The target is a tetratricopeptide repeat protein from Gammaproteobacteria, or possibly one domain of it. Its site is a largely helical surface, where leucines lie among polar and charged side chains.

Target sequence: ELYLRGAGVKRDLREAFHWMGLAARNGDVPAMLKVGVLHLMGVSGRVDLPRAKEWLYQAARQGNQLALKVLQELELAQEGSSTFDFNWQPLLGE

The starting binder was a 117-residue nanobody: QVQLVESGGGLVQPGGSLRLSCAASRSISSFSYMGWYRQAPGKERESVASHIRRYGTFYADSVKGRFTISRDNAKNTVYLQMNSLKPEDTAVYYCTTRLRGSRDESWGQGTQVTVSS

The two are predicted to dock like this:
């Protein structure tokens, strides 16, 4: 979380991603949300929509309200039948 | 535009059941999202149950196993079956939807559910 709260966003995202990946695999629901959002932001070099959806789905299934909101936005984007650019940075707490 | 009308709220004792209804002015097969939110006095509104077209059905942890969202397409109605009600379920319950391809959410006026001995 410290790496996500506005400090050196691009450089710190990969550090946060690795740390949060471990937490998410261990069942930490806030980490599932953040890992999903980081995949939407292209932390691995490009947007990984399948992995983003999987993590967001798991977080939403466990009651995470923000993950549910993100899935609602992804559903809207897919209705357009083409990829939309989204600014996901506000979801990281900037 | 979608008009939504909730009904079925009321006063019920702990352990009781209620079924909320949300009648829609449009075919519910046109919705990308349909769901129920609630807001208790002094608290933020929270999602209780929802269905997102490509992702399925989701429930808040506090209501899992007790509440069930469902629908009747012929009646253009979404339901929330609430069993084993607790005082902390007391809130105004809102139905909400989004049409496929639209950013606009539609909300009902809300129906009060009060769980009290």
């Amino acid at each position: 979380e410290l790496y996500l709260r506005g400090a050196g966003v691009k450089r710190d995202l990969r550090e946060a991603f690795h740390w949060m990946g471990l937490a998410a695999r261990n069942g930490d629901v806030p980490a599932m949300l953040k890992v999903g959002v980081l995949h939407l932001m292209g932390v691995s070099g490009r947007v990984d929509l399948p992995r983003a959806k999987e993590w967001l789905y798991q977080a939403a299934r466990q009651g995470n309200q923000l993950a549910l909101k993100v899935l609602q936005e992804l559903e809207l984007a897919q209705e357009g039948s083409s990829t939309f650019d989204f600014n996901w940075q506000p979801l990281l707490g900037e | 535009q979608v008009q939504l009308v909730e009904s079925g709220g009321g006063l019920v004792q702990p352990g009781g059941s209620l079924r909320l209804s949300c009648a829609a002015s449009r075919s519910i097969s046109s919705f990308s999202y349909m769901g129920w939110y609630r807001q208790a006095p002094g608290k933020e509104r929270e999602s209780v149950a929802s269905h997102i077209r490509r992702y399925g059905t989701f429930y808040a942890d506090s209501v899992k196993g007790r509440f069930t969202i469902s629908r009747d397409n012929a009646k253009n109605t979404v339901y929330l079956q609430m069993n084993s009600l607790k005082p902390e379920d007391t809130a105004v319950y809102y139905c909400t939807t989004r049409l496929r391809g639209s950013r606009d959410e539609s909300w009902g006026q809300g129906t009060q559910v009060t769980v009290s001995s």

Numbering runs sequentially along each chain, without an antibody scheme. All structures and binding effects were predicted from modelled interfaces, not measured. Each step made one or more swaps in the best design so far.

## Step 1: F58Y

F58Y added a hydroxyl to Phe58 in the binder's CDR2, which lay against the target's Tyr57, Ala60, Arg61, Leu68 and Leu71. The variant behaved as a compromised binder in the prediction and was dropped. No reliable pose emerged. The hydroxyl may have been hard to accommodate in this largely nonpolar patch.

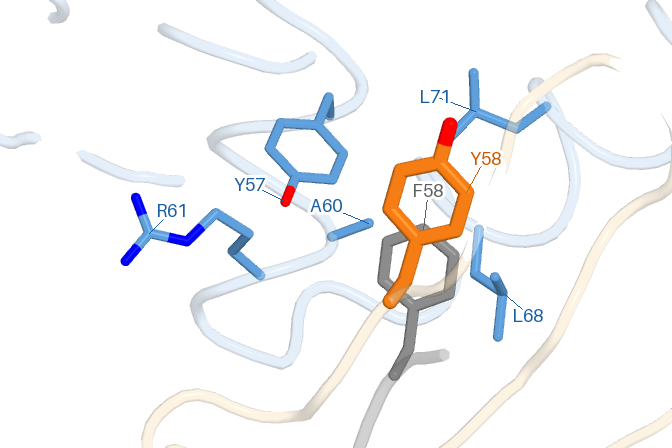
F58Y, with the old side chain gray, the new one orange, and target residues Tyr57, Ala60, Arg61, Leu68 and Leu71 blue. In every panel, a dashed line is a polar contact in that particular model; the description keeps to bonds found in a majority of the models.

## Step 2: S50D

S50D put an acid in place of CDR2's Ser50, which grazed target Leu68. The variant was predicted to perform on par with the starting design, so serine stayed. Asp50 rested against Leu68, and binder Arg53 against target Glu75, but hydrogen bonds to target Gln65 and Gln72 were lost. These changes may have cancelled out.

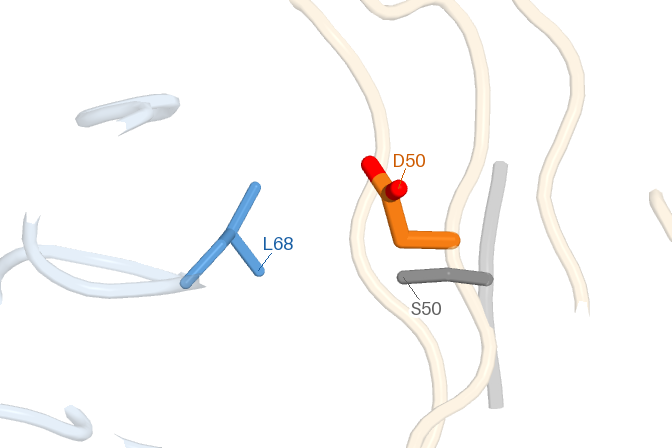
S50D beside target Leu68.

## Step 3: I52T

I52T altered CDR2's Ile52, which nestled among the target's Leu68, Leu71, Gln72 and Glu75. In the model, the swap rendered the binder less sticky, and it was discarded. The variant could not be placed with confidence. Smaller and more polar, threonine probably covered the leucines less well.

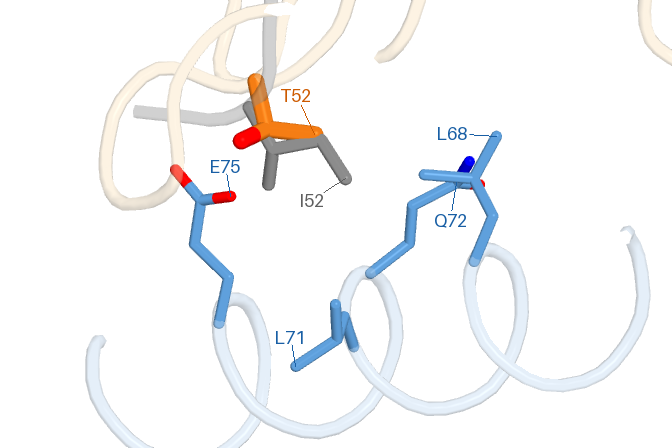
I52T among target Leu68, Leu71, Gln72 and Glu75.

## Step 4: I52F

I52F put an aromatic ring at the same position, by the same target leucines. I'd call it a loser for predicted binding, and Ile52 stayed. There was no dependable pose to inspect, but the result suggests that shape mattered here as well as hydrophobicity.

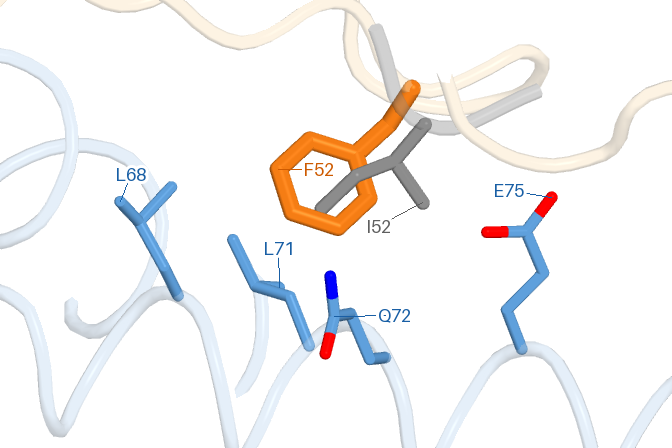
I52F among target Leu68, Leu71, Gln72 and Glu75.

## Step 5: I52V, F58L and Y59W

In CDR2, I52V and F58L shrank the residues covering target Leu68 and Leu71, while Y59W enlarged one that brushed target Arg61 and Gly63. Set against the starting design, this was a weaker predicted binder and was dropped. Its placement was uncertain. Lost nonpolar packing is plausible, though no single swap can be blamed.

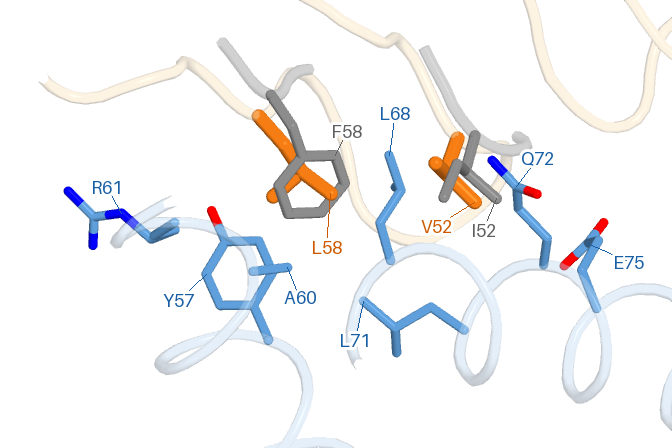
F58L and I52V with target Tyr57, Ala60, Arg61, Leu68, Leu71, Gln72 and Glu75.

## Step 6: R53G, G101M and R103N

R53G removed a CDR2 arginine salt-bridged to target Glu75 and Glu79. In CDR3, G101M replaced a glycine skimming target Leu76 and Glu79, and R103N an arginine resting on Leu76. My read is a predicted loss in affinity, and none was kept. No convincing complex emerged. Reduced positive charge or altered loop flexibility could have contributed.

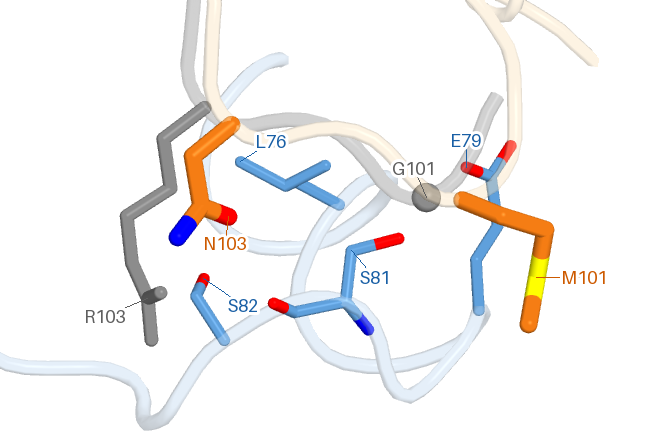
G101M and R103N with target Leu76, Glu79, Ser81 and Ser82.

## Step 7: Y33I, R53K and R103Y

Y33I replaced a CDR1 tyrosine lying on target Gln72, R53K changed the salt-bridging arginine, and R103Y changed the arginine on target Leu76. In the prediction, the variant behaved as an equivalent of the starting design and was not adopted.

Ile33 touched Gln72 and Leu76, while Lys53 only grazed target Glu75. Tyr103 hydrogen-bonded to target Glu73 and met target Ser82. The hydrogen bond from binder Arg98 to Gln72 gave way to one from Ser50, and binder Tyr55 left Glu75. New contacts apparently offset lost ones.

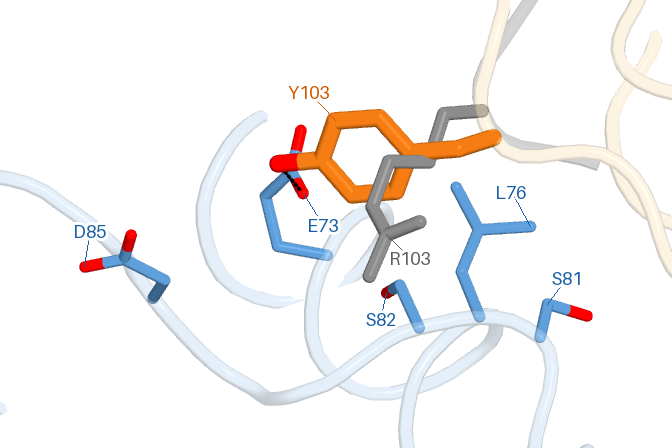
R103Y with target Glu73, Leu76, Ser81, Ser82 and Asp85.

## Step 8: R103W

R103W alone replaced the CDR3 arginine on target Leu76. The variant was predicted to perform worse than the starting design and was set aside. It gave no trustworthy pose. Perhaps the rigid indole was too bulky for this edge of the site.

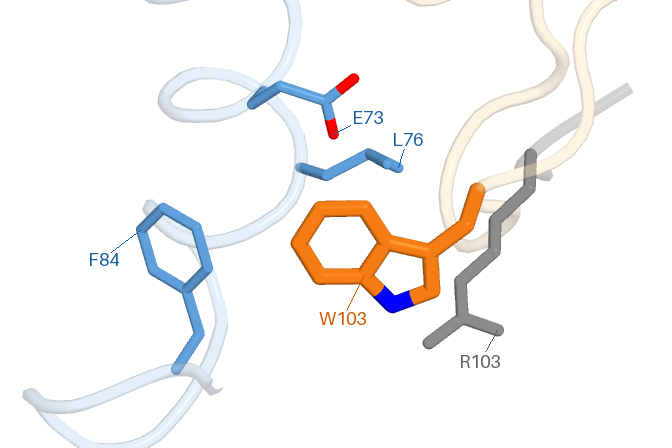
R103W with target Glu73, Leu76 and Phe84.

## Step 9: S32A, F58A and Y59D

S32A changed a CDR1 serine lightly touching target Glu75 and Glu79. F58A removed the ring from the target's nonpolar patch, and Y59D placed an acid near target Arg61 and Gly63. Together they rendered the modelled binder less sticky and were discarded. The binding arrangement was unresolved. Losing Phe58's packing is a plausible cause, but it was not isolated.

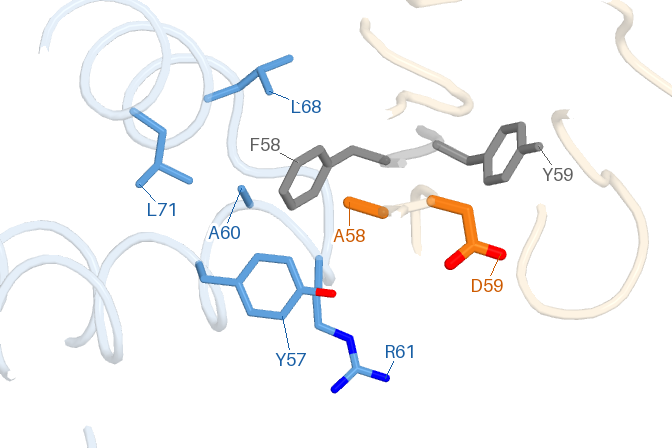
F58A and Y59D with target Tyr57, Ala60, Arg61, Leu68 and Leu71.

## Step 10: Y33A, Y55V and R103M

Y33A and R103M changed the residues on target Gln72 and Leu76. Y55V replaced a CDR2 tyrosine that lay against target Lys53, Leu71 and Glu75 and hydrogen-bonded to Gln78. I'd call the combination a predicted loser, and it was dropped. No firm pose was found. Removing both rings may have left too little packing surface.

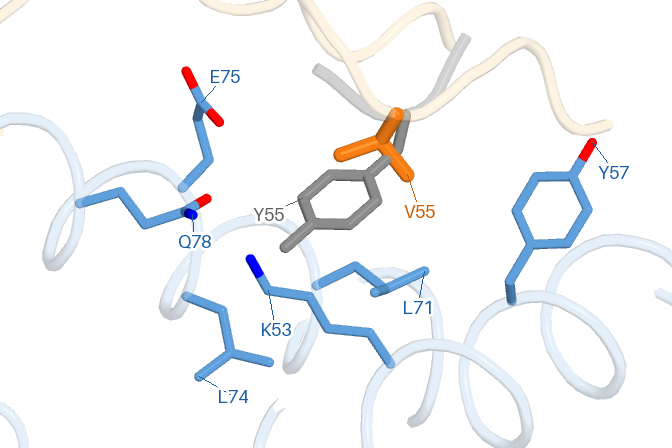
Y55V with target Lys53, Tyr57, Leu71, Leu74, Glu75 and Gln78.

## Step 11: Y33H, R54S and R103S

Y33H and R103S again changed the residues on target Gln72 and Leu76. R54S shortened a CDR2 arginine that lay along target Glu75 and Gln78, salt-bridging the former. Set against the starting design, this was a far stronger predicted binder, and it became the best design so far.

His33 stayed on Gln72, while Ser103 made no lasting contact. Ser54 hydrogen-bonded to Glu75 and Gln78, also engaging Glu75 through a backbone bond. Binder Ser32 and Ser50 gained hydrogen bonds to target Glu79 and Gln72, respectively. Binder Arg53 lost its salt bridges, and Tyr55 its packing against Glu75. Short polar groups may have suited this helix better than long, flexible arginines, although the credit belongs to the swaps jointly.

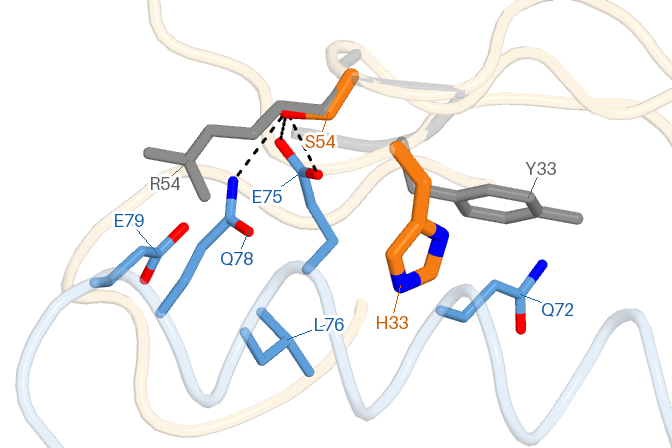
R54S and Y33H with target Gln72, Glu75, Leu76, Gln78 and Glu79.

## Step 12: S32G

S32G removed the CDR1 side chain now hydrogen-bonded to target Glu79. My read is a gain in predicted affinity over the best design so far, and the swap was carried forward. Gly32 only brushed target Glu75 and Glu79, but CDR3 took up Glu79 through a salt bridge from Arg98 and a backbone hydrogen bond from Gly101. Removing serine probably made room for these partners.

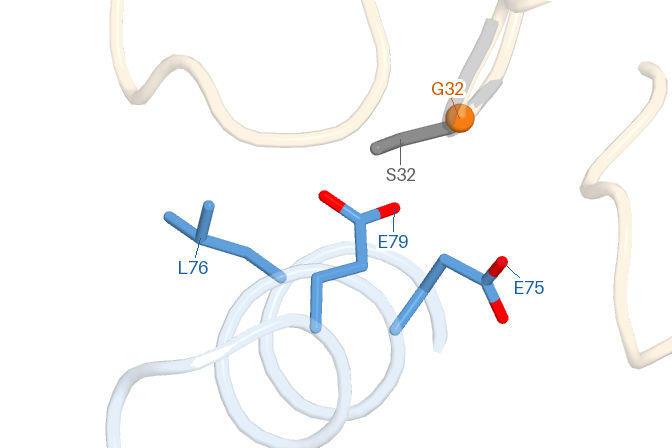
S32G with target Glu75, Leu76 and Glu79.

## Step 13: F58Y

F58Y recurred in the updated binder, where Phe58 held its original contacts. The variant behaved as a severely compromised binder in the prediction and was dropped. Tyr58 kept target Ala60, Arg61, Leu68 and Leu71 but lost Tyr57, while binder Tyr55 gained target Tyr57, Leu74 and Glu75. The added packing seemingly could not repay the cost of accommodating the hydroxyl.

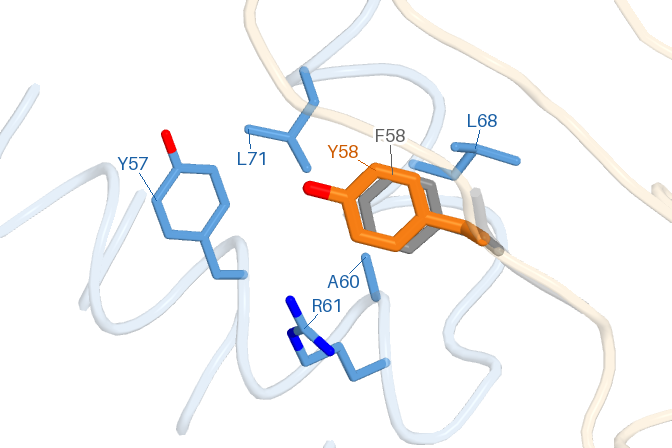
F58Y with target Tyr57, Ala60, Arg61, Leu68 and Leu71.

## Step 14: Y59N

Y59N replaced a CDR2 tyrosine that scarcely reached target Gly63. The variant was predicted to perform far worse than the best design so far, so Tyr59 stayed. Asn59 made the same faint contact, and the hydrogen bond to target Gln72 passed from binder Ser50 to His33. These contacts do not explain so large a loss. Tyrosine may have supported the nanobody's own structure.

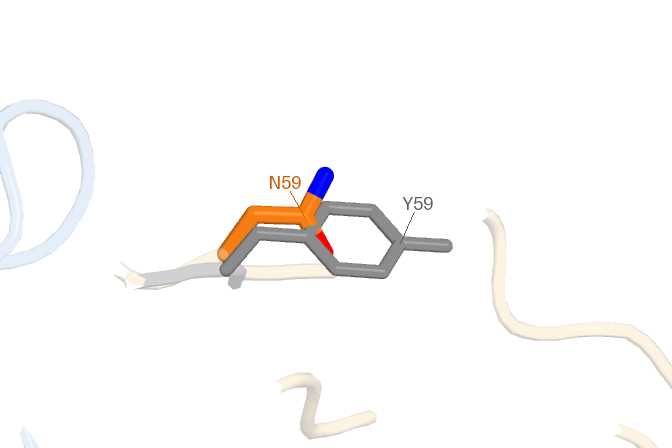
Y59N, with no target residue near enough to be drawn.

## Step 15: F58Y, Y59H and R98F

F58Y and Y59H changed the rings on the nonpolar patch and near target Gly63. R98F replaced the CDR3 arginine that leaned on target Leu76 and paired with Glu79. The swaps rendered the modelled binder far less sticky and were discarded. No credible pose resulted. F58Y had been costly alone, and removing the salt bridge may also have mattered.

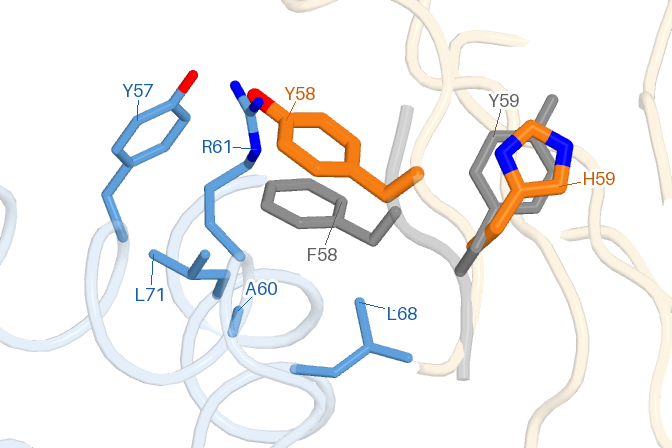
F58Y and Y59H laid onto the earlier design's pose, with target Tyr57, Ala60, Arg61, Leu68 and Leu71.

## Step 16: S50G, Y55F and L99A

S50G removed a serine that touched target Leu68 and hydrogen-bonded to Gln72. Y55F took the hydroxyl off the ring on target Lys53 and Leu71, and L99A trimmed a CDR3 leucine grazing target Glu79. I'd call this a heavy loser for predicted binding, and it was dropped. Phe55 and Ala99 preserved the old contacts, whereas Gly50 held none steadily. That points toward position 50 without clearing the other swaps.

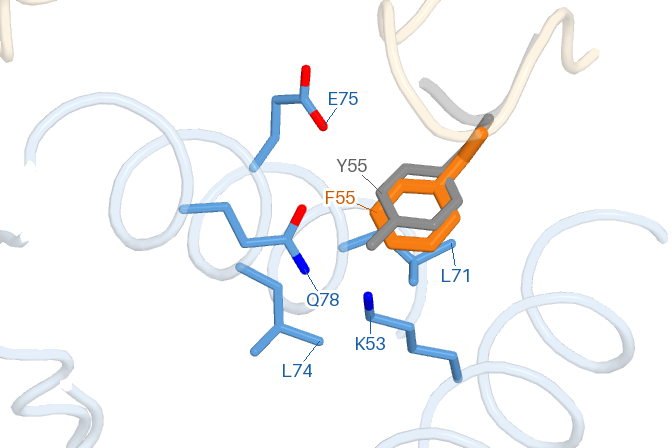
Y55F with target Lys53, Leu71, Leu74, Glu75 and Gln78.

## Step 17: I52K, Y55L and F58Y

I52K, Y55L and F58Y changed the CDR2 residues surrounding target Leu71. Set against the best design so far, this was a much weaker predicted binder and was not kept. It could not be positioned reliably. A charge and a hydroxyl near the target leucines, along with a missing ring, probably disrupted the nonpolar core.

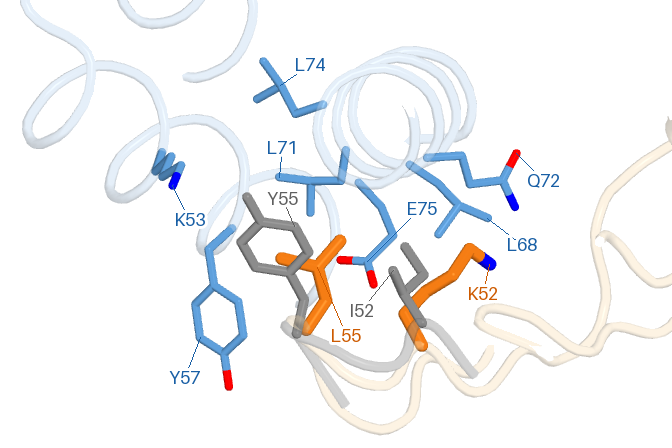
Y55L and I52K laid onto the earlier design's pose, with target Lys53, Tyr57, Leu68, Leu71, Gln72, Leu74 and Glu75.

## What the target wants

The overall best design came from step 12 and carried S32G, Y33H, R54S and R103S: QVQLVESGGGLVQPGGSLRLSCAASRSISSFGHMGWYRQAPGKERESVASHIRSYGTFYADSVKGRFTISRDNAKNTVYLQMNSLKPEDTAVYYCTTRLRGSSDESWGQGTQVTVSS

It was predicted to bind far better than the start, with moderate confidence in its interface.

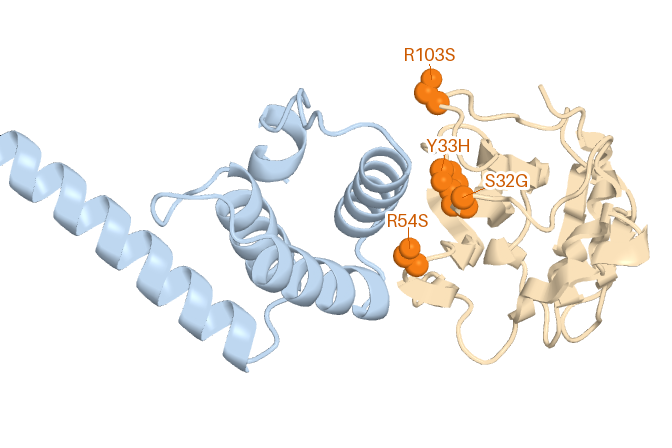
The final complex, with the target pale blue, the binder pale orange, and side chains that differ from the start as orange spheres.

The predictions favored a closely fitted CDR2 core: isoleucine at 52 and phenylalanine at 58 over target Leu68 and Leu71, with tyrosine at 55 against target Lys53 and Leu71. Around it they favored compact polar residues, with binder His33 and Ser50 at target Gln72, and Ser54 at target Glu75 and Gln78. Glycine at 32 appeared to let binder Arg98 and Gly101 engage target Glu79, while serine at 103 needed no steady contact.

They disfavored tyrosine at binder position 58, threonine or phenylalanine at 52, and tryptophan at 103. They also argued for keeping binder Tyr59, even though it hardly touched the target.